# Side-chain changes in a minibinder against ribosomal protein bS6

A binder at this site on small ribosomal subunit protein bS6, from Trichlorobacter lovleyi, faces a problem of mixed chemistry. Aliphatic and aromatic side chains lie exposed on the target's strands, alongside charged residues and a loop with accessible backbone groups. Covering the nonpolar surface risks stripping water from these polar neighbours.

Target sequence: MRKYETIFILQPDLAEDDVKSVTDKVQDVVASLKGDFHRLDDWGTRKLAYAIRKFPRGRYYYLRFDGGAQLVAELERRLRLDEKVLRFLSVNITDEPEKKVAERKPVIEAAEAPEAAEAAAE

Starting minibinder, 79 residues: NEEEKFFKEIIMEYIREIIDYLEQGKYKEARQAALEALVNLNGEEIKPFYSDLAKVKDAVDSGGDIEALKEVLKYLEEN

Co-folded model of the target and the binder:
Amino acid sequence: MRKYETIFILQPDLAEDDVKSVTDKVQDVVASLKGDFHRLDDWGTRKLAYAIRKFPRGRYYYLRFDGGAQLVAELERRLRLDEKVLRFLSVNITDEPEKKVAERKPVIEAAEAPEAAEAAAE
Amino acid sequence: NEEEKFFKEIIMEYIREIIDYLEQGKYKEARQAALEALVNLNGEEIKPFYSDLAKVKDAVDSGGDIEALKEVLKYLEEN
């Protein structure tokens, strides 16, 4: 089982039923291929660095899941065929730190703790 | 060429934003900015820069390797 993130950008003015159709699809793919779904975050509509298909904005979603390469391939196949999706990218994060459902360990893991010694020395 | 210069400047602005977050100790924000850049720039027109973007991703994944990010930035400024 490998750890993945898939980020995808939807058209900005979709009806909520169309958004739900996409978000349901990605969750269903993860479930049907026996992946481990962790979360799906709505990062909101953001101005794009440049227009994609003449859309200057896009609605970003972040999907965190575990699975095999076949799951990622099928997920990307589905996203590629869906015209509501402007862009997508999958990242293998098996060896990377990941945001936990609970708050990160602020004393040990907090960005200030590793850099606090450096900042204090400075 | 003008299109290549346009995308190069976009990539450089993302790198500067990521470095700025890392210098503030804001690793999660830097990582989100990196992911947003990578997905936004994941198109056929960015193909000449895929290697540079991969280096940006690797630098962030290594726990925020600011020196590696500065190397990519310098390379883009020079080419």

Structures and outcomes were computed, not measured, with binding judged by how a structure prediction model scored each variant's interface. In each trial, a script changed the best binder so far, called the parent, and the variant was compared with it. Changes were carried forward only where stated.

## Trial 1: tyrosine 27 to valine

Binder Tyr27, in helix 2, had no consistent contact with the target. Changing it to valine left predicted binding essentially unchanged. Valine found no partner either, suggesting that the ring had contributed little.

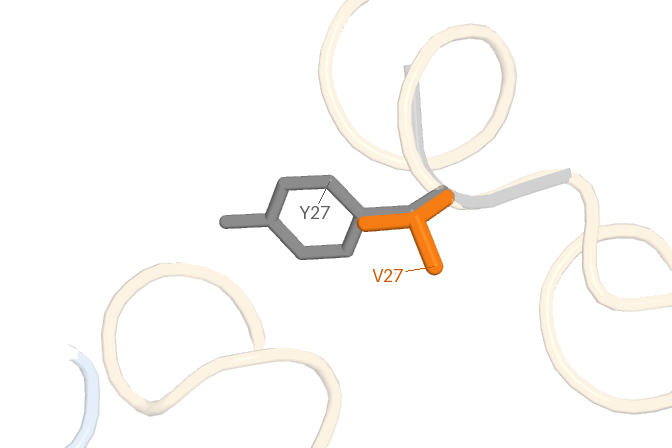
Tyrosine 27 to valine, overlaid with the old side chain gray and the new one orange; target residues, blue in close-ups, are too distant to appear here. In every panel, a dashed line is a polar contact in that particular model; the text follows the consensus of the predictions, so the two can differ.

## Trial 2: glutamate 36 to isoleucine

Glu36, in binder helix 2, lay against target Trp43, Arg46 and Tyr60, forming a salt bridge with the arginine. Isoleucine was predicted to improve binding and was carried forward. It touched the same residues, while the binder shifted and its Asn40 gained a hydrogen bond to target Tyr60. A nonpolar side chain probably suited the aromatic rings well enough to outweigh the lost charge pair.

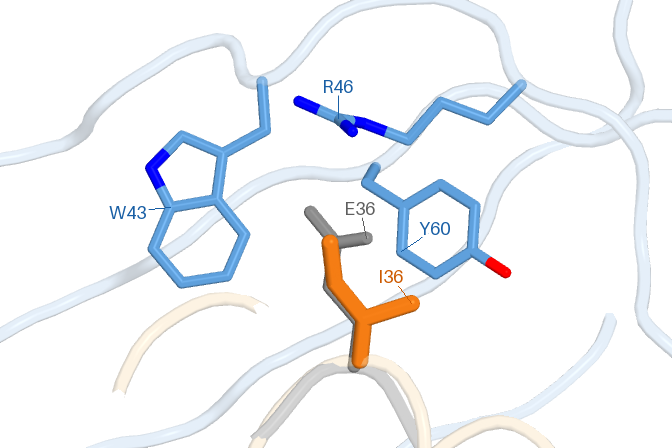
Glutamate 36 to isoleucine, overlaid beside target Trp43, Arg46 and Tyr60.

## Trial 3: isoleucine 36 to alanine

The binder's new Ile36, covering target Trp43, Arg46 and Tyr60, was shortened to alanine. The variant was a poorer predicted binder. Of those partners only Tyr60 remained, presumably because a methyl group could not span the patch.

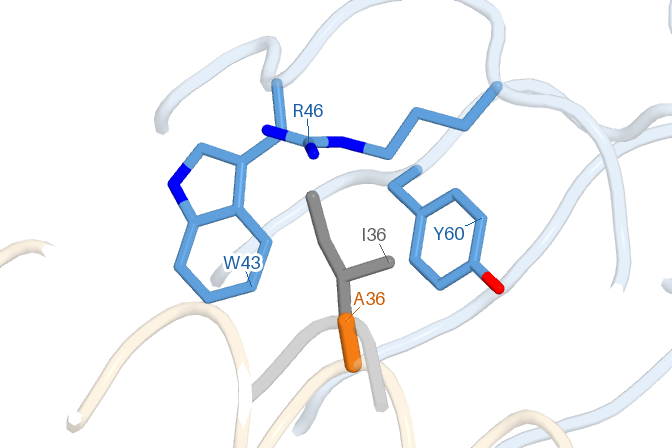
Isoleucine 36 to alanine, with target Trp43, Arg46 and Tyr60.

## Trial 4: isoleucine 15 to leucine, glutamine 32 to glutamate, isoleucine 36 to methionine, aspartate 58 to lysine

In binder helix 2, Gln32 touched target Trp43, and Ile36 met target Trp43, Arg46 and Tyr60. Binder Ile15 (helix 1) and Asp58 (helix 3) lacked regular partners. Together the changes scored level with the parent. Glu32 and Met36 preserved their predecessors' contacts, and Lys58 reached target Ala110 and Ala113 without evident net benefit.

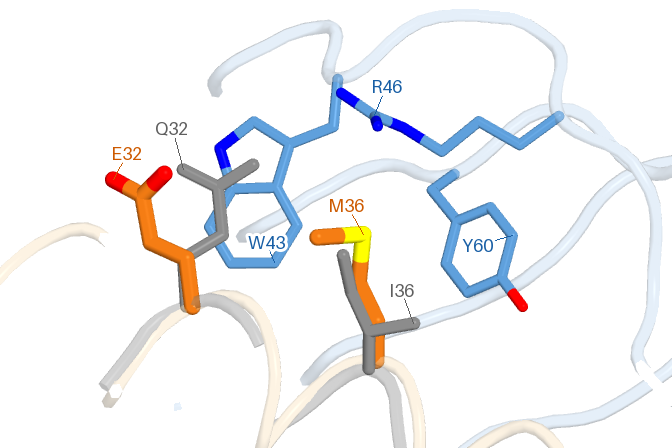
Isoleucine 36 to methionine and glutamine 32 to glutamate, with target Trp43, Arg46 and Tyr60.

## Trial 5: phenylalanine 6 to leucine

Phe6, in binder helix 1, rested against target Tyr50. Leucine made little difference to predicted binding. The contact disappeared, so it seemed dispensable, perhaps because other binder residues also covered that tyrosine.

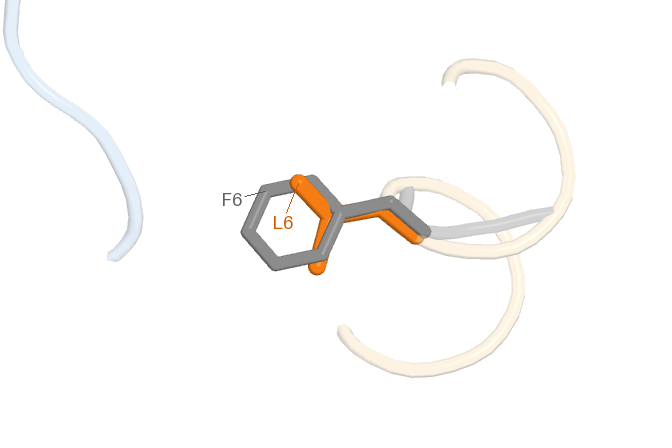
Phenylalanine 6 to leucine, overlaid, with no target residue near enough to draw.

## Trial 6: valine 39 to glycine

Val39, in binder helix 2, nestled among target Ile7, Ile9, Tyr60, Arg87, Phe88 and Leu89. With glycine, predicted binding stayed about the same. Gly39 only grazed target Ile9, Arg87 and Leu89, while the shifted binder picked up contacts near the target's C terminus. The local contacts did not explain this tolerance.

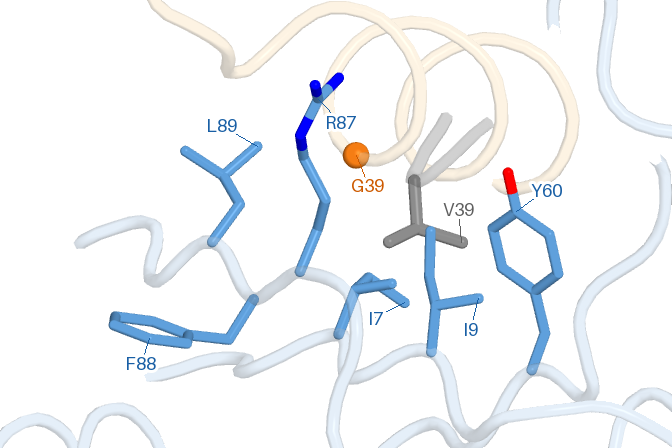
Valine 39 to glycine, with target Ile7, Ile9, Tyr60, Arg87, Phe88 and Leu89.

## Trial 7: isoleucine 36 to glutamine

Glutamine replaced binder Ile36 against target Trp43, Arg46 and Tyr60. This change was predicted to impair binding. Gln36 retained the aromatic contacts but lost the arginine, and binder Asn40 lost hydrogen bonds to target Ala49 and Tyr60. A polar amide probably matched this patch less well than a hydrocarbon.

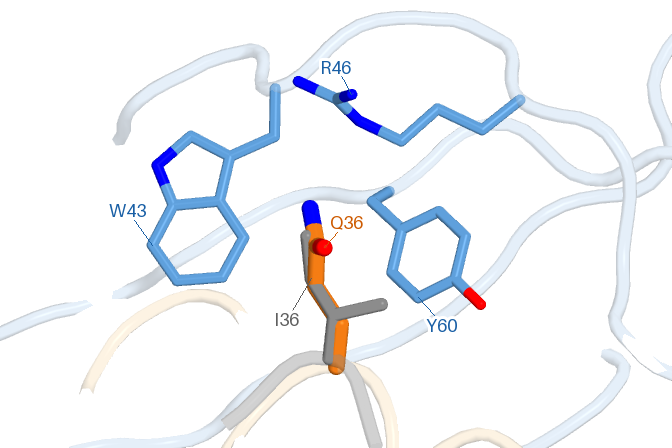
Isoleucine 36 to glutamine, with target Trp43, Arg46 and Tyr60.

## Trial 8: tyrosine 14 to phenylalanine, isoleucine 36 to serine, leucine 41 to phenylalanine, isoleucine 46 to alanine

Binder Tyr14 (helix 1) touched target Ala49, and Ile36 occupied its aromatic patch. Binder Leu41 (helix 2) and Ile46 (a loop) brushed target Tyr50. The combination was inferior by the score. Both phenylalanines contacted the target's loop, but Ser36 scarcely reached the patch and Ala46 had no lasting contact. Lost packing at position 36 would fit the alanine result, although no change was isolated.

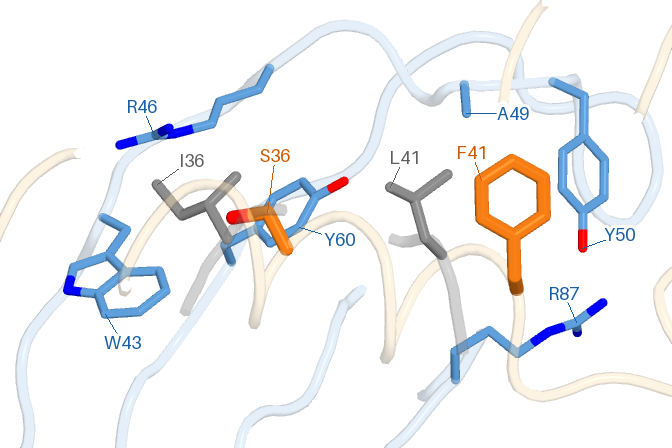
Isoleucine 36 to serine and leucine 41 to phenylalanine, with target Trp43, Arg46, Ala49, Tyr50, Tyr60 and Arg87.

## Trial 9: aspartate 58 to phenylalanine

Asp58, in binder helix 3, had no persistent target partner. The phenylalanine variant scored much like the parent. Its ring also went unpartnered, so the added nonpolar surface apparently had nothing to cover.

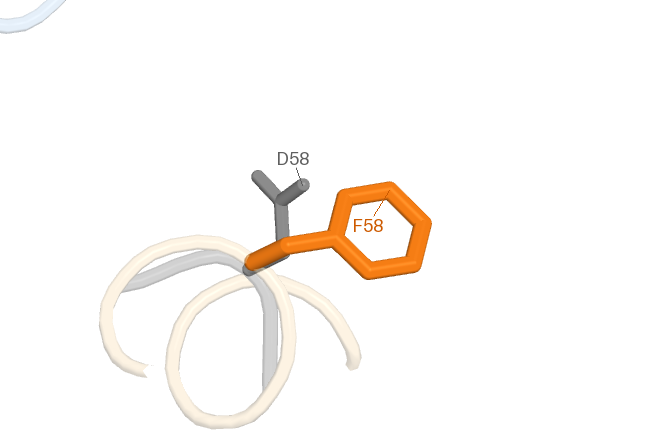
Aspartate 58 to phenylalanine, overlaid, with no target residue in drawing range.

## Trial 10: isoleucine 10 to tryptophan, leucine 35 to tyrosine, glycine 43 to valine, aspartate 58 to valine

Binder Ile10 (helix 1) contacted target Ala49 and Tyr50, while binder Leu35 (helix 2) met target Ile7, Trp43 and Tyr62. The binder's loop residue Gly43 skimmed target Arg87, and its Asp58 was unengaged. The changes were predicted to diminish binding greatly. Trp10 lost target Tyr50, and Tyr35 lost target Tyr62 while hydrogen bonding to target Glu5. The larger rings may have disturbed the fit, but their effects could not be separated from the rest.

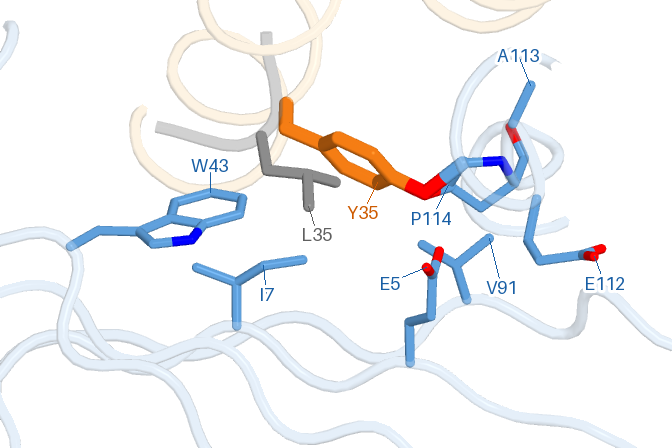
Leucine 35 to tyrosine, with target residues including Glu5, Ile7, Trp43 and Pro114.

## Trial 11: valine 39 to phenylalanine

Phenylalanine replaced binder Val39 in the pocket bordered by target Ile7, Ile9, Tyr60 and Leu89. The variant was a far poorer predicted binder. It could not be placed reliably on the target, plausibly because the ring was too large for the pocket.

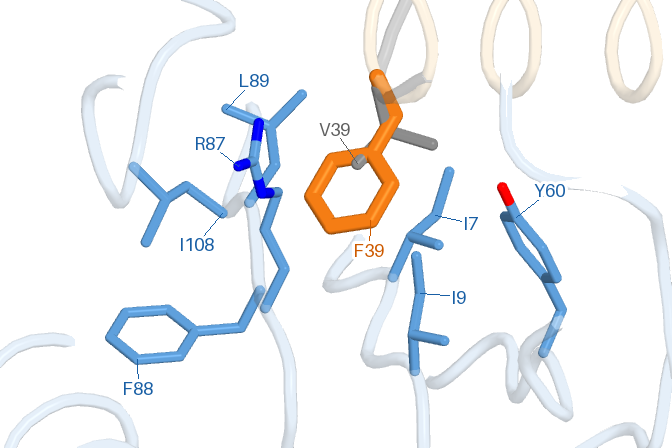
Valine 39 to phenylalanine, overlaid near target residues including Ile7, Ile9, Tyr60 and Leu89.

## Trial 12: glutamine 32 to tryptophan, valine 39 to isoleucine, asparagine 40 to isoleucine, aspartate 58 to glycine

On the binder, Gln32 touched target Trp43, Val39 occupied its pocket and Asp58 was free. Binder Asn40 (helix 2) hydrogen bonded to target Tyr60, the Ala49 backbone and, through its own backbone, Arg87. The variant was predicted to bind more weakly. Trp32 gained partners, but Ile39 kept only target Ile7, Ile9 and Leu89. Ile40 exchanged the earlier hydrogen bonds for a backbone bond to target Tyr50. Loss of the amide and crowding of the pocket were both possible causes.

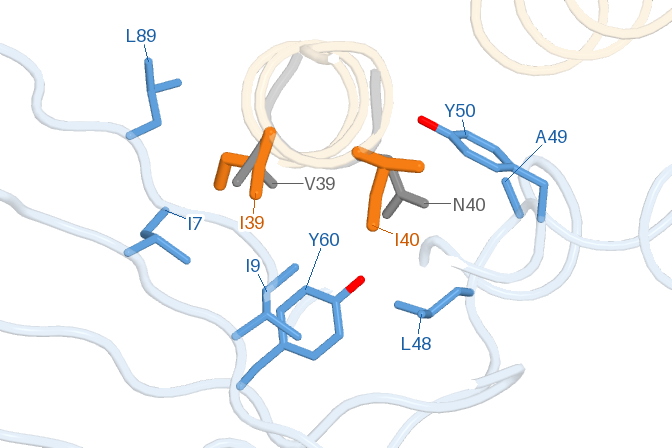
Asparagine 40 to isoleucine and valine 39 to isoleucine, overlaid near target residues including Ile9, Ala49, Tyr50 and Tyr60.

## Trial 13: leucine 35 to valine, leucine 38 to methionine, glycine 43 to tryptophan, lysine 55 to phenylalanine

Binder Leu35 lay on target Ile7, Trp43 and Tyr62. Binder Leu38 (helix 2) and Gly43 grazed target Leu89 and Arg87, respectively, while Lys55 in helix 3 had no regular partner. This set was greatly inferior by the score. The new aromatic residues found contacts, but Val35 lost target Tyr62, and hydrogen bonds to the target backbone at Ala49 and Phe88 disappeared. Peripheral gains apparently could not offset a disturbed centre, though no single change could be blamed.

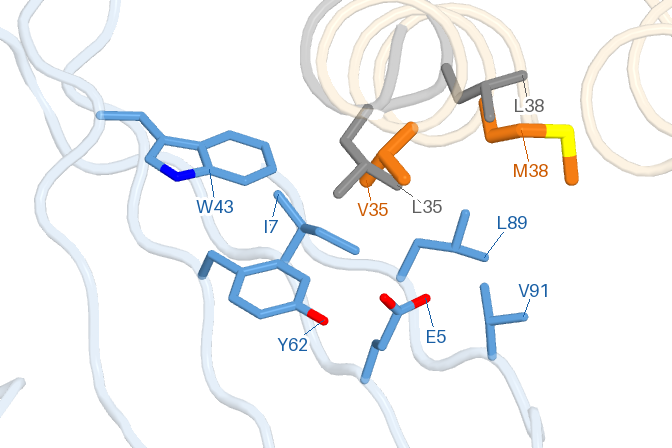
Leucine 35 to valine and leucine 38 to methionine, with target residues including Ile7, Trp43, Tyr62 and Leu89.

## Trial 14: asparagine 40 to glutamine

Binder Asn40 sat against target Leu48 and Ala49, with hydrogen bonds to Ala49, Tyr60 and Arg87. Glutamine was predicted to boost binding greatly, and this variant became the parent. In a shifted pose, Gln40 kept those interactions and added a bond from its backbone to target Tyr50. The extra methylene may have let the amide bridge loop and strand with better geometry.

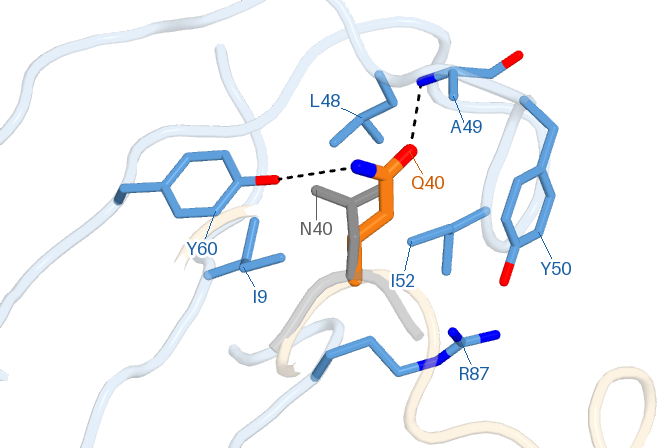
Asparagine 40 to glutamine, with target residues including Leu48, Ala49, Tyr50, Tyr60 and Arg87.

## Trial 15: arginine 31 to lysine

Arg31, in binder helix 2, formed a salt bridge with target Glu5. Predicted binding was similar with lysine. The bridge persisted, suggesting that either positive side chain could serve.

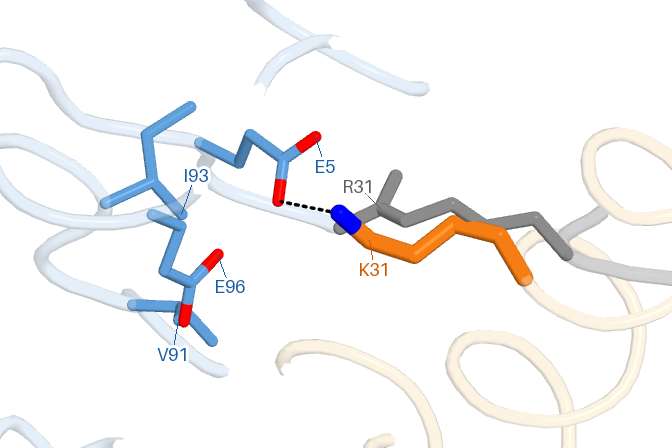
Arginine 31 to lysine, with target Glu5, Val91, Ile93 and Glu96.

## Trial 16: glutamate 4 to isoleucine, arginine 31 to lysine, glutamine 32 to glutamate, aspartate 61 to tyrosine

On the binder, Glu4 (helix 1) had no stable contact, Arg31 paired with target Glu5, and Gln32 touched target Trp43. Binder Asp61 (helix 3) lay near the likewise negative target Glu96. The variant was predicted to bind more tightly, and all four changes were kept.

Tyr61 hydrogen bonded to target Glu5 and lay against Val91, Ile93 and Glu96. Binder Lys31 paired with both of those glutamates, while Glu32 stayed on the tryptophan and Ile4 remained unengaged. Replacing repulsion with packing at position 61 was a plausible explanation, since the lysine alone had been neutral, but the tyrosine was never tested separately.

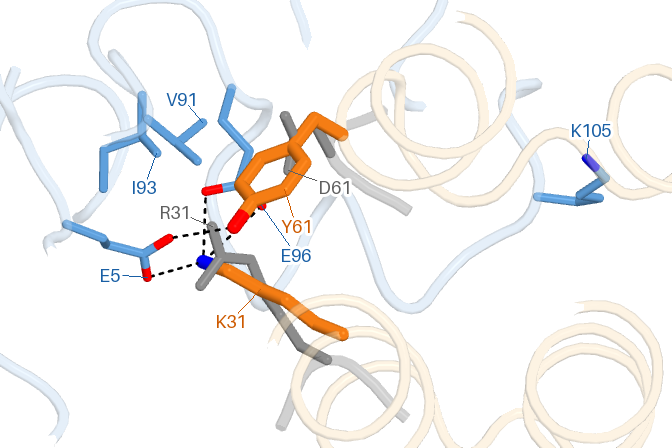
Aspartate 61 to tyrosine and arginine 31 to lysine, with target Glu5, Val91, Ile93, Glu96 and Lys105.

## Trial 17: valine 39 to leucine

Binder Val39 still contacted target Ile7, Ile9, Tyr60 and Arg87 through Leu89. Leucine was predicted to impair binding severely. It kept those neighbours and added target Phe8, but binder Ile10, Tyr14 and Leu35 lost contact with target Tyr50, Ala49 and Trp43, respectively. The longer side chain probably fitted only at the expense of the surrounding interface.

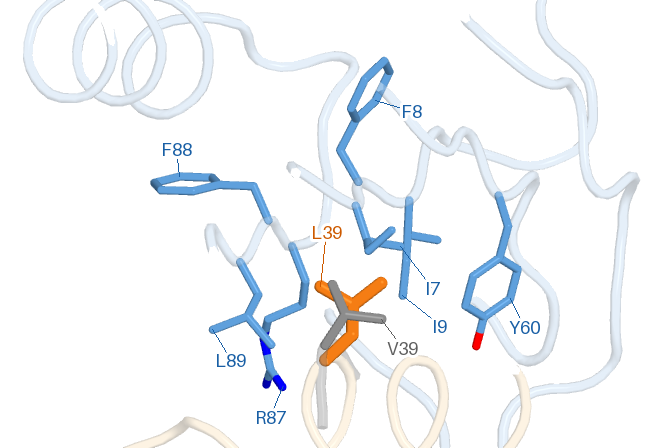
Valine 39 to leucine, with target residues including Ile7, Phe8, Ile9, Tyr60 and Leu89.

## Trial 18: isoleucine 36 to methionine

Binder Ile36, on target Trp43, Arg46 and Tyr60, became methionine, this time as the only change. The score barely moved. Methionine retained all of those partners, consistent with a patch that accepted different nonpolar shapes of sufficient size.

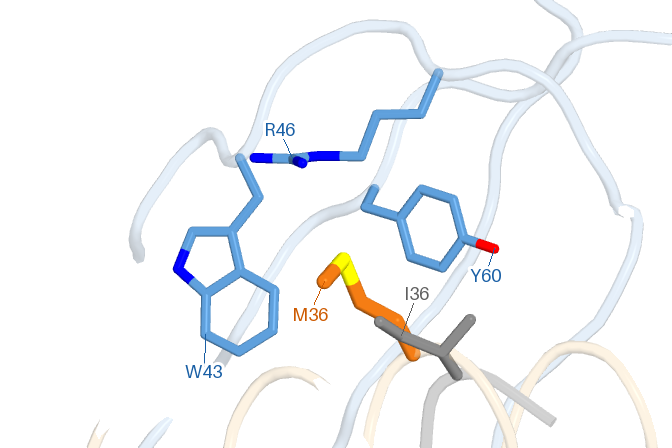
Isoleucine 36 to methionine, with target Trp43, Arg46 and Tyr60.

## Trial 19: asparagine 42 to threonine

Asn42, in a binder loop, hydrogen bonded to the backbone of target Phe88. Threonine gave a comparable predicted binder. It instead bonded to target Arg87 and touched Leu89, which may have been an even exchange.

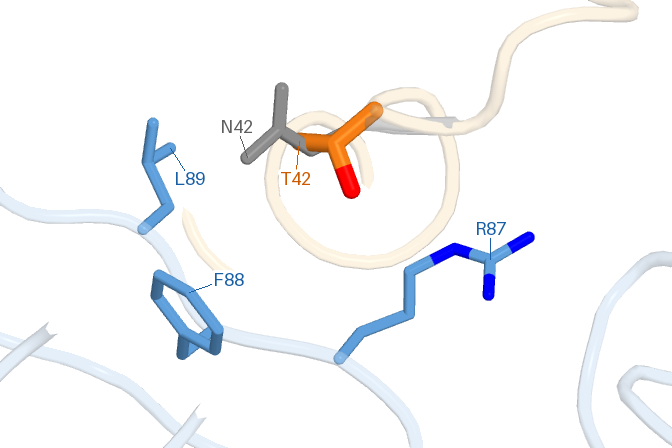
Asparagine 42 to threonine, with target Arg87, Phe88 and Leu89.

## The design and its interface

The best design came from trial 16 and was a far better predicted binder than the start. It combined glutamate 4 to isoleucine, arginine 31 to lysine, glutamine 32 to glutamate, glutamate 36 to isoleucine, asparagine 40 to glutamine and aspartate 61 to tyrosine.

Final sequence: NEEIKFFKEIIMEYIREIIDYLEQGKYKEAKEAALIALVQLNGEEIKPFYSDLAKVKDAVYSGGDIEALKEVLKYLEEN

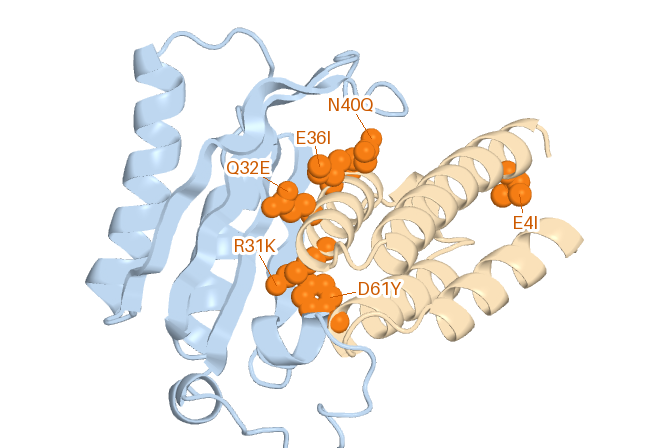
The final complex, with the target pale blue, the binder pale orange and side chains that differ from the start as orange spheres.

The predictions favored an interface centred on binder helix 2. Position 36 did best with isoleucine or methionine against target Trp43, Arg46 and Tyr60, and position 40 with glutamine linking the target's Ala49 backbone to Tyr60. Position 39 needed to stay small, with valine fitting and glycine tolerated. Leucine appeared suitable at 35, although alternatives were tried only in combinations.

Around this centre, the favored design covered target Ala49 and Tyr50 with helix 1. It met target Glu5 and Glu96 with a positive residue at binder position 31 and tyrosine at 61, a pairing supported only as part of a group of changes. The predictions argued against short or polar residues at 36, anything larger than valine at 39, and peripheral contacts gained at the cost of central packing and hydrogen bonds.